# A nanobody against acylneuraminate cytidylyltransferase

The target was acylneuraminate cytidylyltransferase from Pseudomonadota: MRTTKTYCFIFARAGSKGLPNKNIRLLAGKPLLSYPIHLAKTLPFIDKIFVSTDSPEAMDIAKENNVIVIPRPDELASDYANEFDAWKHAISWVIDNIGHFDNFISLPCTAPLRTKASVSHCFETFKQKNLFVVSVTKTKYNPFFNLVERDKQDSSINLFSPSKITRRQDAPEIFCITPIAYIAKQEEIIQRKNFWDGKIVGVEVSSDIATDIDDLNDFLLAEAVIANQNNKCLKDLN

The starting nanobody, numbered sequentially along its chain, was: QVQLQESGGGLVQPGGSLRLSCAASGTTIEGKAMGWYRQAPGKERELVASIFRFDQTDYAESVEGRFTISRDNVKNTLYLQMNSLKPEDTAMYYCRDSDTKSWGQGTQVTVSS

Folding the sequences together gives this model.
Amino acid sequence: MRTTKTYCFIFARAGSKGLPNKNIRLLAGKPLLSYPIHLAKTLPFIDKIFVSTDSPEAMDIAKENNVIVIPRPDELASDYANEFDAWKHAISWVIDNIGHFDNFISLPCTAPLRTKASVSHCFETFKQKNLFVVSVTKTKYNPFFNLVERDKQDSSINLFSPSKITRRQDAPEIFCITPIAYIAKQEEIIQRKNFWDGKIVGVEVSSDIATDIDDLNDFLLAEAVIANQNNKCLKDLN
Amino acid sequence: QVQLQESGGGLVQPGGSLRLSCAASGTTIEGKAMGWYRQAPGKERELVASIFRFDQTDYAESVEGRFTISRDNVKNTLYLQMNSLKPEDTAMYYCRDSDTKSWGQGTQVTVSS
């Protein structure tokens, strides 16, 4: 009986447009990158953890946490770089330097509020369906009602997705992809031409853990949530 | 040009030890992923041991606890210390630089009673 090998990958390029050095910035006293590393170490189905980065500072954080660094090539570290190509590079690098493995998990740095339960749920759905799984959350923004395009010349607006639907309850249920977890067979990732090349299953996660850090406001919100979670005395008094 | 030269192979009795060396030129091995591979007659080449940035290591299950990969960055040389050798360790051993995908010529290790 062959043991299934599941490896976790954390992608942390140096550049960030919204918040400089985001992945190494301290969130509640710990580097943002350390949050997915710590969580991955607590998950019994993860056999090895890797950090793909071009950042010397992120490499130091990975070293301090005893995880293996995948050196990210310069062409995959630019602002133009395709994230999916970084996934393929990491898979190939591990196969070349460690050996074969079965399951790929990506835990992005931008979801520091991720829980063990949310990742475990994604992993169980992946095992049951044997398909590429991504985490999603409900959104109140709806392309049939309140997402619009604005004309650059006259500022007129049109629905992003025109339809005959006149009531929100008649519209399809709408979700946003969240950075809680991406889980697939590694062969599935390698075989796809791009992220959308093939079927993807969405696993719903709660919106209150689905924060995606893009700017300072997101960062400050996440920090406040973590501070409240660490203050168990307030919860006990209430 | 990158050149990798293995040495230190030979004939050894079961339970014995050997230390393989891989001298690199045309590249610096510090901070790189480097590996030792072996190929027995009639078998596929297999990864035996790897060393990564910060000298983290990984070993094939068949050699874990018996083999140790290391490097000397001053001498620009990769090592494989092989202890408690078994007949099944008999193979041609190759050094590889993962970044340049360069191979050495190999050094023969033979373990016989």

Every structure and binding effect described here was computed, and none was measured.

## CDR2 beside the target's Met59

The first step, Arg53→Tyr in the binder's CDR2, underperformed the starting design by a wide margin in silico. Arg53 had rested against Met59, on a target helix, whereas the tyrosine variant could not be placed reliably. A rigid ring may have fitted poorly where a flexible chain had lain.

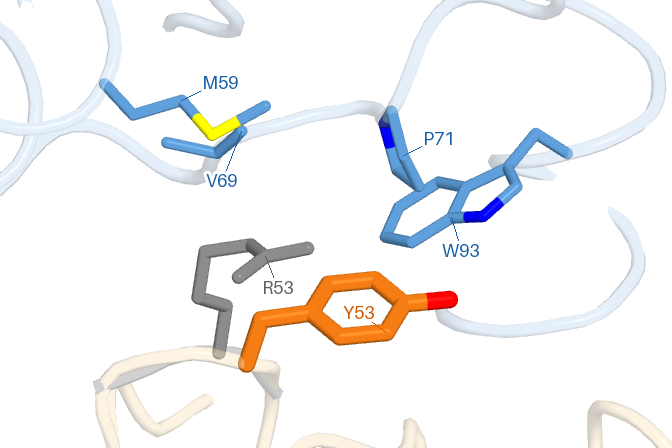
Arg53→Tyr near the target's Met59, Val69, Pro71 and Trp93, with the old side chain gray, the new one orange and target residues blue. Each close-up shows one of several predicted models, with close polar atoms joined by dashes; only those that persist from model to model count as bonds in the text.

At the same position, Arg53→Leu was predicted to strengthen binding. Leucine kept the contact with Met59 and also reached Val69 on a target strand, while the binder's Gln56 gained a hydrogen bond to the Val69 backbone. This hydrophobic patch probably suited a compact, uncharged side chain better than arginine. The Leu53 variant became the working design.

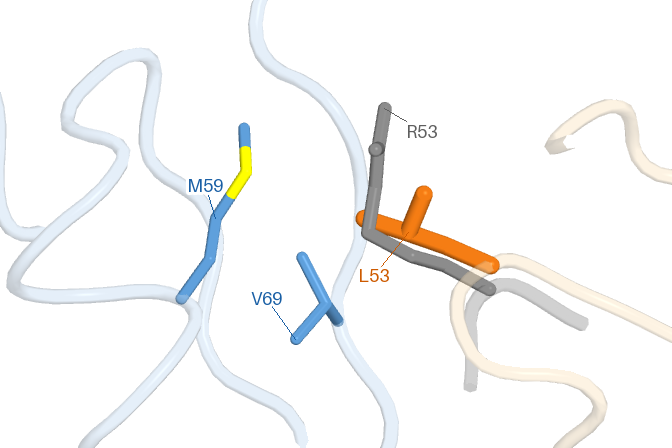
Arg53→Leu beside the target's Met59 and Val69.

The next step combined Phe52→Leu and Gln56→Ile in CDR2 with Arg96→Lys in CDR3, and it came out behind in the prediction. Phe52 had packed against the target's Ile68, Trp93, Asn97 and Ile98, Gln56 had hydrogen-bonded to its Val67 and Val69 backbone, and Arg96 had formed a salt bridge with its Asp96. The variant docked elsewhere, with Leu52 against the target's Asn230 and Leu234 and the other new residues only grazing the surface. No single substitution could be blamed.

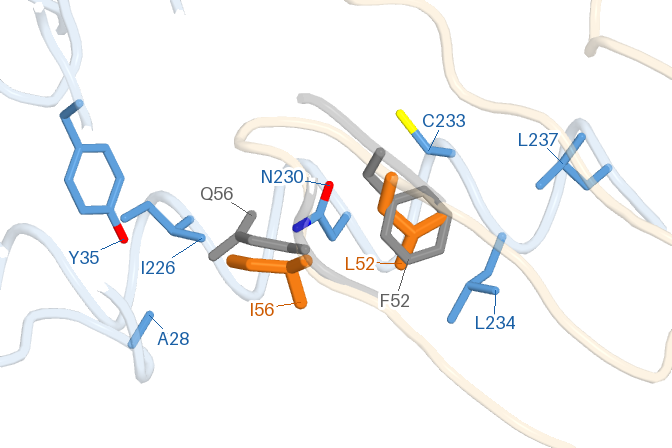
Phe52→Leu and Gln56→Ile, with the old binder laid onto the new pose near the target's Ala28, Tyr35, Ile226, Asn230 and Leu234.

With Phe54→Leu in CDR2, the nanobody was expected to be a weaker binder. Leucine lay against the target's Met59 and Lys63, as phenylalanine had, but the neighbouring Leu53 lost touch with Val69. The smaller side chain may have changed how the loop sat in this design.

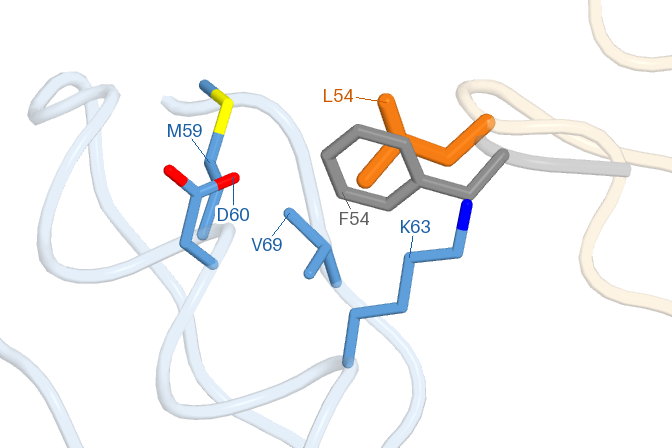
Phe54→Leu among the target's Met59, Asp60, Lys63 and Val69.

## The target's strands and the Trp93 surface

Glu30→Lys in CDR1, together with Leu53→Ile and Asp58→Tyr in CDR2, was predicted to weaken binding greatly. Binder position 30 had no lasting contact before or after. Ile53 lost the target's Met59 and only brushed Val69. Tyr58 kept the contact with the target's Ile98 and replaced a salt bridge to its Lys48 with packing. Either CDR2 change could have contributed.

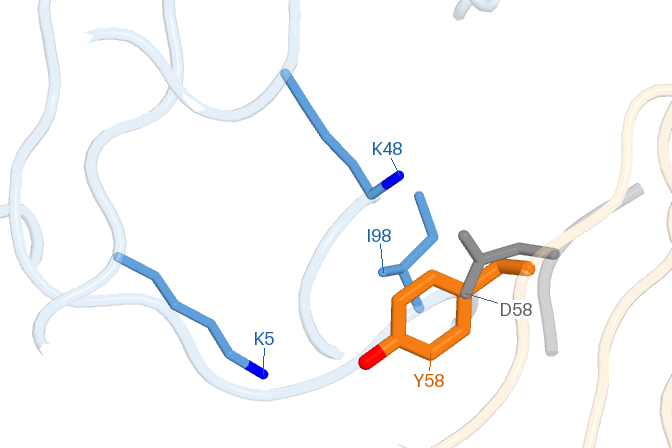
Asp58→Tyr near the target's Lys5, Lys48 and Ile98.

A step carrying Gln56→Phe, Arg96→Lys and the CDR3 substitution Ser98→Gly fell far behind in the prediction. The original residues had supplied hydrogen bonds to the target's Val67, Val69 and Asn97, and the salt bridge to its Asp96. No dependable binding arrangement emerged for the variant. Phenylalanine and glycine cannot make those side-chain hydrogen bonds, which may have mattered, although the substitutions were not separated.

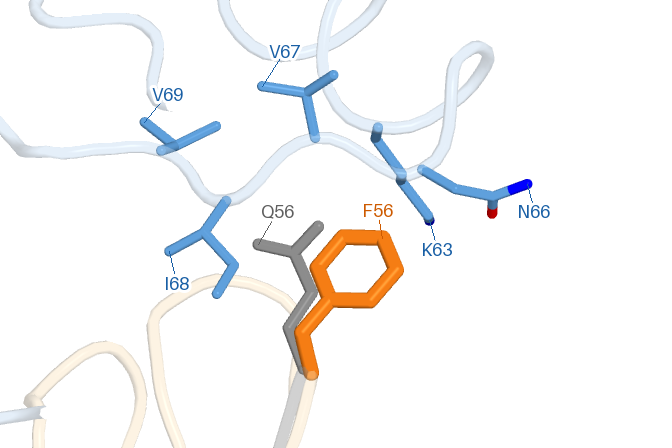
Gln56→Phe, with the variant laid onto the earlier design's pose near the target's Lys63, Val67, Ile68 and Val69.

Phe52→Leu on its own underperformed severely in silico. The ring had bridged the target's strand residue Ile68 and its helical Trp93, Asn97 and Ile98. With leucine, the pose shifted, position 52 met the target's Asn230, and the binder's framework Tyr37 lost its hydrogen bond to the Asp96 backbone. Hydrophobicity alone seemed insufficient here: the broad aromatic face probably helped hold the nanobody in place.

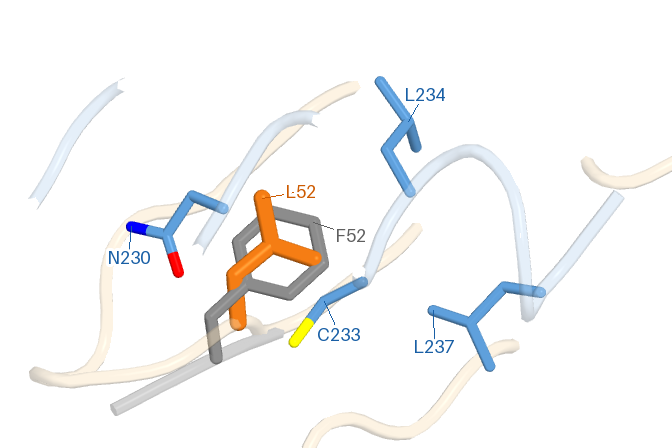
Phe52→Leu, with the old binder laid onto the new pose by the target's Asn230, Cys233, Leu234 and Leu237.

Leu53→Ile, now alone, was expected to give a much weaker binder. Leucine had touched both Met59 and Val69 on the target, while isoleucine kept only Val69. The two side chains are isomers, but isoleucine branches closer to the backbone, which may have kept it from reaching Met59. This substitution could also have accounted for the earlier decline when it accompanied Lys30 and Tyr58.

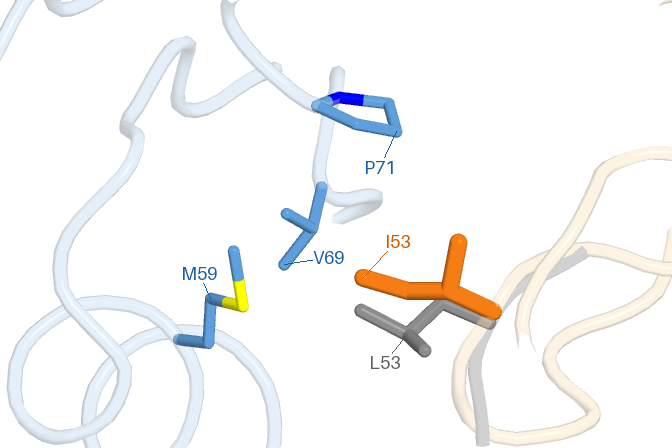
Leu53→Ile beside the target's Met59, Val69 and Pro71.

Enlarging the next binder residue through Phe54→Trp was predicted to weaken binding sharply. Tryptophan stayed against the target's Lys63 but gave up Met59. Its double ring may have been too bulky to settle against both residues of this helix.

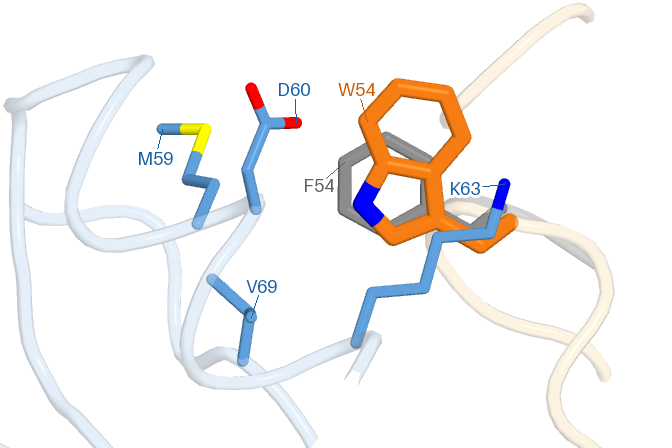
Phe54→Trp near the target's Met59, Asp60, Lys63 and Val69.

The combination of Glu30→Lys, Phe52→Val and Asp58→Val came out behind the working design in the prediction. Lys30 again made no steady contact. Of the ring's former partners, Val52 retained only the target's Trp93, and Val58 kept Ile98 but lost the Lys48 salt bridge. Elsewhere, the binder's Ala33 met Asn97, its Phe54 met Val69, and its Arg96 bonded to the Asp96 backbone. Those gains apparently did not offset the losses.

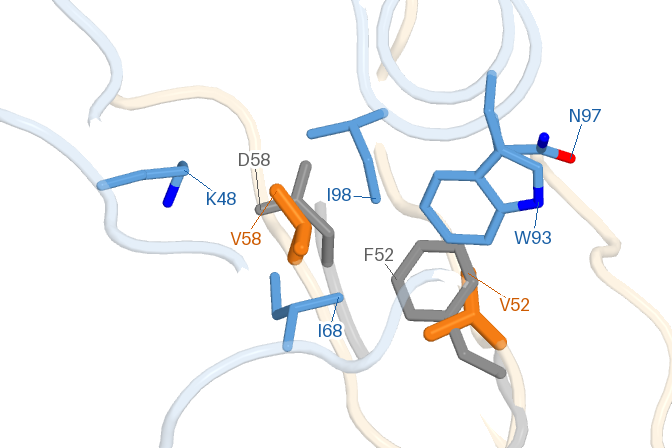
Phe52→Val and Asp58→Val against the target's Lys48, Ile68, Trp93, Asn97 and Ile98.

Asp58→Trp performed about level with the working design in silico, and it was not carried forward. The salt bridge to the target's Lys48 disappeared, packing on its Ile98 remained, and the binder's Phe54 picked up Val69. The charge pair therefore seemed dispensable, at least when a large ring took the aspartate's place.

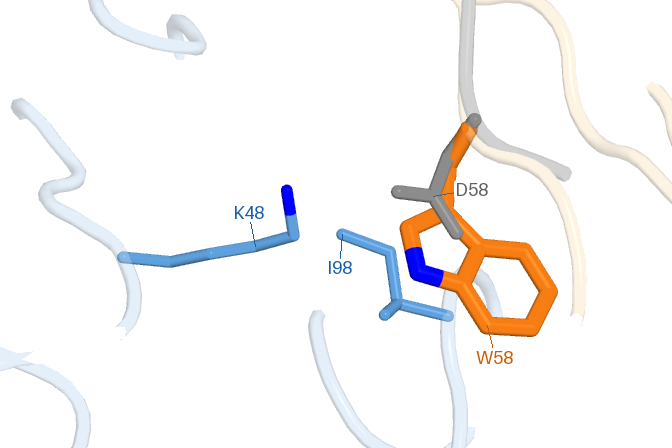
Asp58→Trp beside the target's Lys48 and Ile98.

Together, Phe52→Leu, Leu53→Phe and Arg96→His were expected to yield a far weaker binder. The variant had no trustworthy pose, so its new contacts could not be read. It altered the residues facing the target's Trp93 surface, its Met59 and Val69 patch, and its Asp96 all at once. Since Leu52 alone had already caused a large predicted loss, the step said little about the other substitutions.

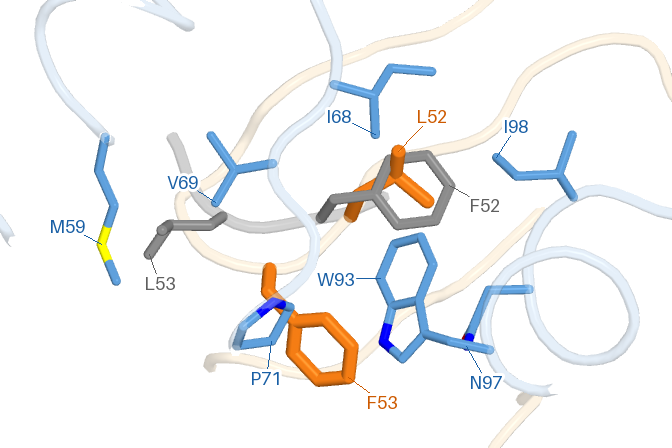
Phe52→Leu and Leu53→Phe near the target's Met59, Ile68, Val69, Trp93, Asn97 and Ile98.

## The helical faces around Lys63 and Asp96

Phe54→Met underperformed the working design in silico. Methionine preserved the packing on the target's Met59 and Lys63 and added a backbone hydrogen bond with Lys63, but the binder's Leu53 again slipped off Val69. The added bond was not enough to make this flexible side chain preferable to the ring.

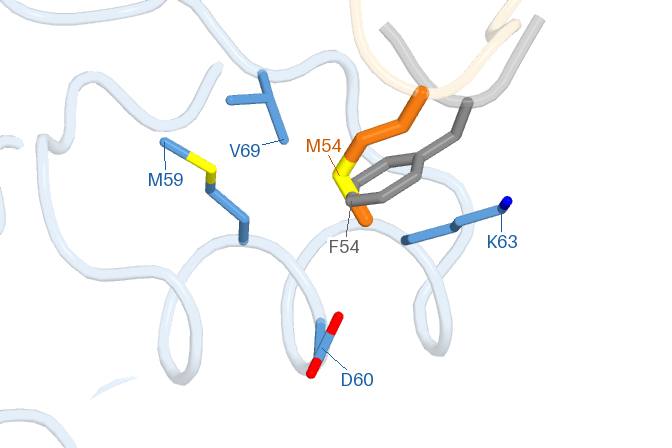
Phe54→Met among the target's Met59, Asp60, Lys63 and Val69.

Ser50→Glu in CDR2, joined by Asp58→Glu and Ser98→Phe, was predicted to weaken binding markedly. Both binder serines had hydrogen-bonded to the target's Asn97, Ser50 through the target's backbone, and Asp58 had paired with Lys48. The variant found no convincing placement. Larger side chains may have crowded the helix where the serines had fitted, though their individual effects remained unknown.

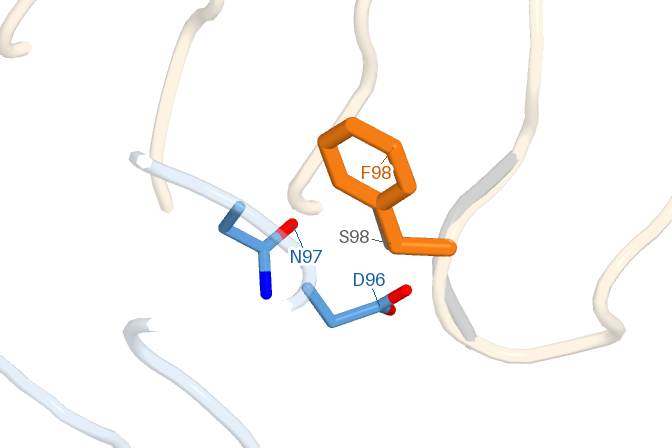
Ser98→Phe, with the variant laid onto the earlier design's pose beside the target's Asp96 and Asn97.

The step that paired Met34→Leu in CDR1 with Phe54→Leu and Asp58→Tyr outperformed the working design in silico. Binder position 34 had no steady target contact in either form. Leu54 packed on the target's Met59 and Lys63 and gained a backbone hydrogen bond with Lys63. Tyr58 lay against Lys48 and Ile98, plausibly using the lysine's hydrocarbon stem as a packing surface. The binder's Leu53 lost Val69, so that contact was not essential to a predicted gain.

Leu54 alone had scored below phenylalanine, which suggested that the benefit came from its companions or from the combination. The contacts did not settle which. All three substitutions entered the working design.

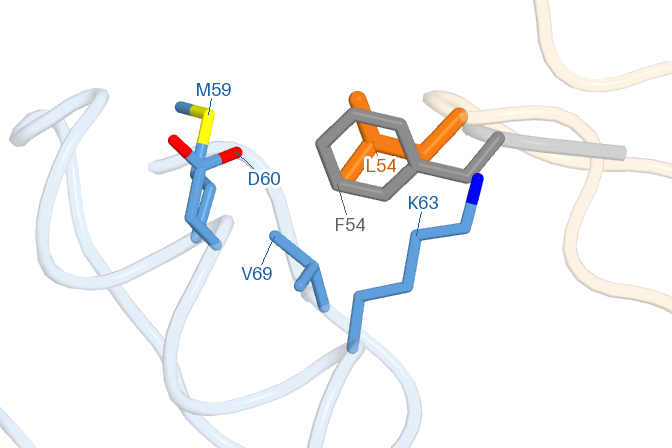
Phe54→Leu beside the target's Met59, Asp60, Lys63 and Val69.

From there, Ala33→Gly in CDR1, Tyr58→Trp and Ser98→Val came out behind in the prediction. Binder position 33 only skimmed the target's Asn97 either way, and Trp58 kept Ile98 but lost Lys48. Val98 packed against the target's Asp96 and Asn97 without serine's hydrogen bonds, and the binder's Arg96 lost its salt bridge. Disrupting this polar cluster was a plausible cause, but no substitution was isolated.

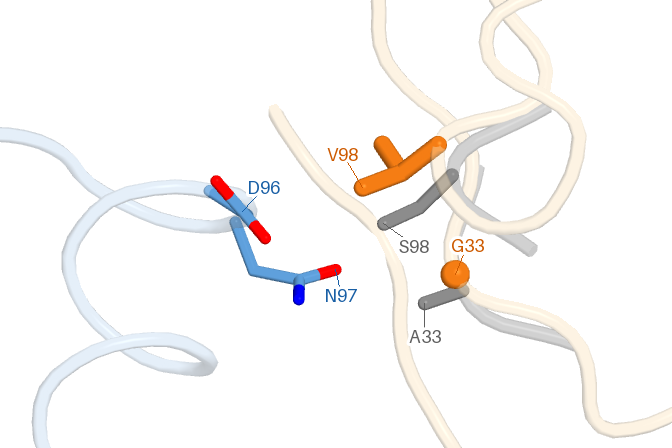
Ser98→Val and Ala33→Gly near the target's Asp96 and Asn97.

Leu54→Ile was expected to make a weaker binder than the working design. Isoleucine still packed on the target's Met59 and Lys63, but the backbone hydrogen bond with Lys63 was gone. Branching close to the main chain may have disturbed the local loop geometry.

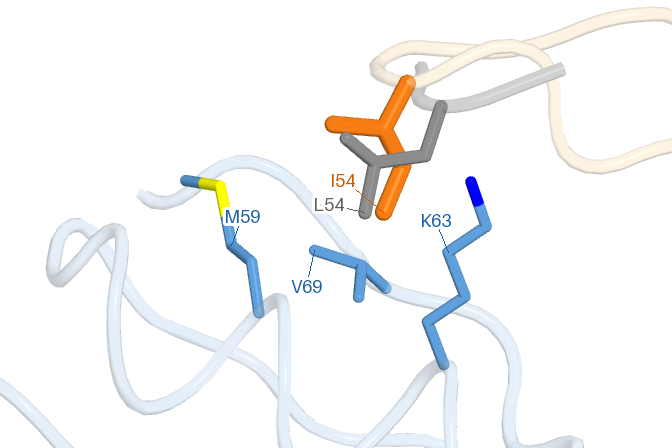
Leu54→Ile beside the target's Met59, Lys63 and Val69.

## The whole interface

The best design carried Met34→Leu, Arg53→Leu, Phe54→Leu and Asp58→Tyr. It came out far ahead of the starting nanobody in the prediction, with moderate confidence in the modelled interface.

Its sequence was: QVQLQESGGGLVQPGGSLRLSCAASGTTIEGKALGWYRQAPGKERELVASIFLLDQTYYAESVEGRFTISRDNVKNTLYLQMNSLKPEDTAMYYCRDSDTKSWGQGTQVTVSS

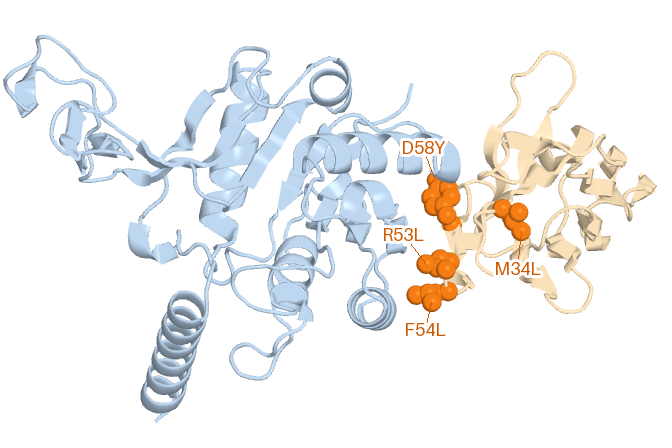
The final complex, with the target pale blue, the binder pale orange and side chains that differ from the start shown as orange spheres.

## What this target wants from a binder

The predictions favored a hydrophobic CDR2 surface supported by polar contacts. The clearest requirement was phenylalanine at binder position 52, covering the target's Ile68, Trp93, Asn97 and Ile98. At position 53 they favored leucine, which finally rested on the target's Met59 and Pro71. Position 54 needed to span Met59 and Lys63, with phenylalanine preferred in single substitutions and leucine favored in the company of Leu34 and Tyr58. Position 58 was more permissive, accepting aspartate or a large ring near the target's Lys48 and Ile98.

The favored design also kept its polar partners. The binder's Gln56 bonded to the target's Val67 and Val69 backbone. Its Tyr37, Ser50 and Ser98 hydrogen-bonded around the target's Asp96 and Asn97, and its Arg96 and Lys101 formed salt bridges with Asp96. None of these was changed alone, so the case for each was less direct.

The predictions argued against smaller aliphatic residues at binder position 52, tyrosine or isoleucine at 53, and tryptophan, methionine or isoleucine at 54. They also disfavored combinations that replaced Gln56 or Ser98 with side chains unable to hydrogen-bond.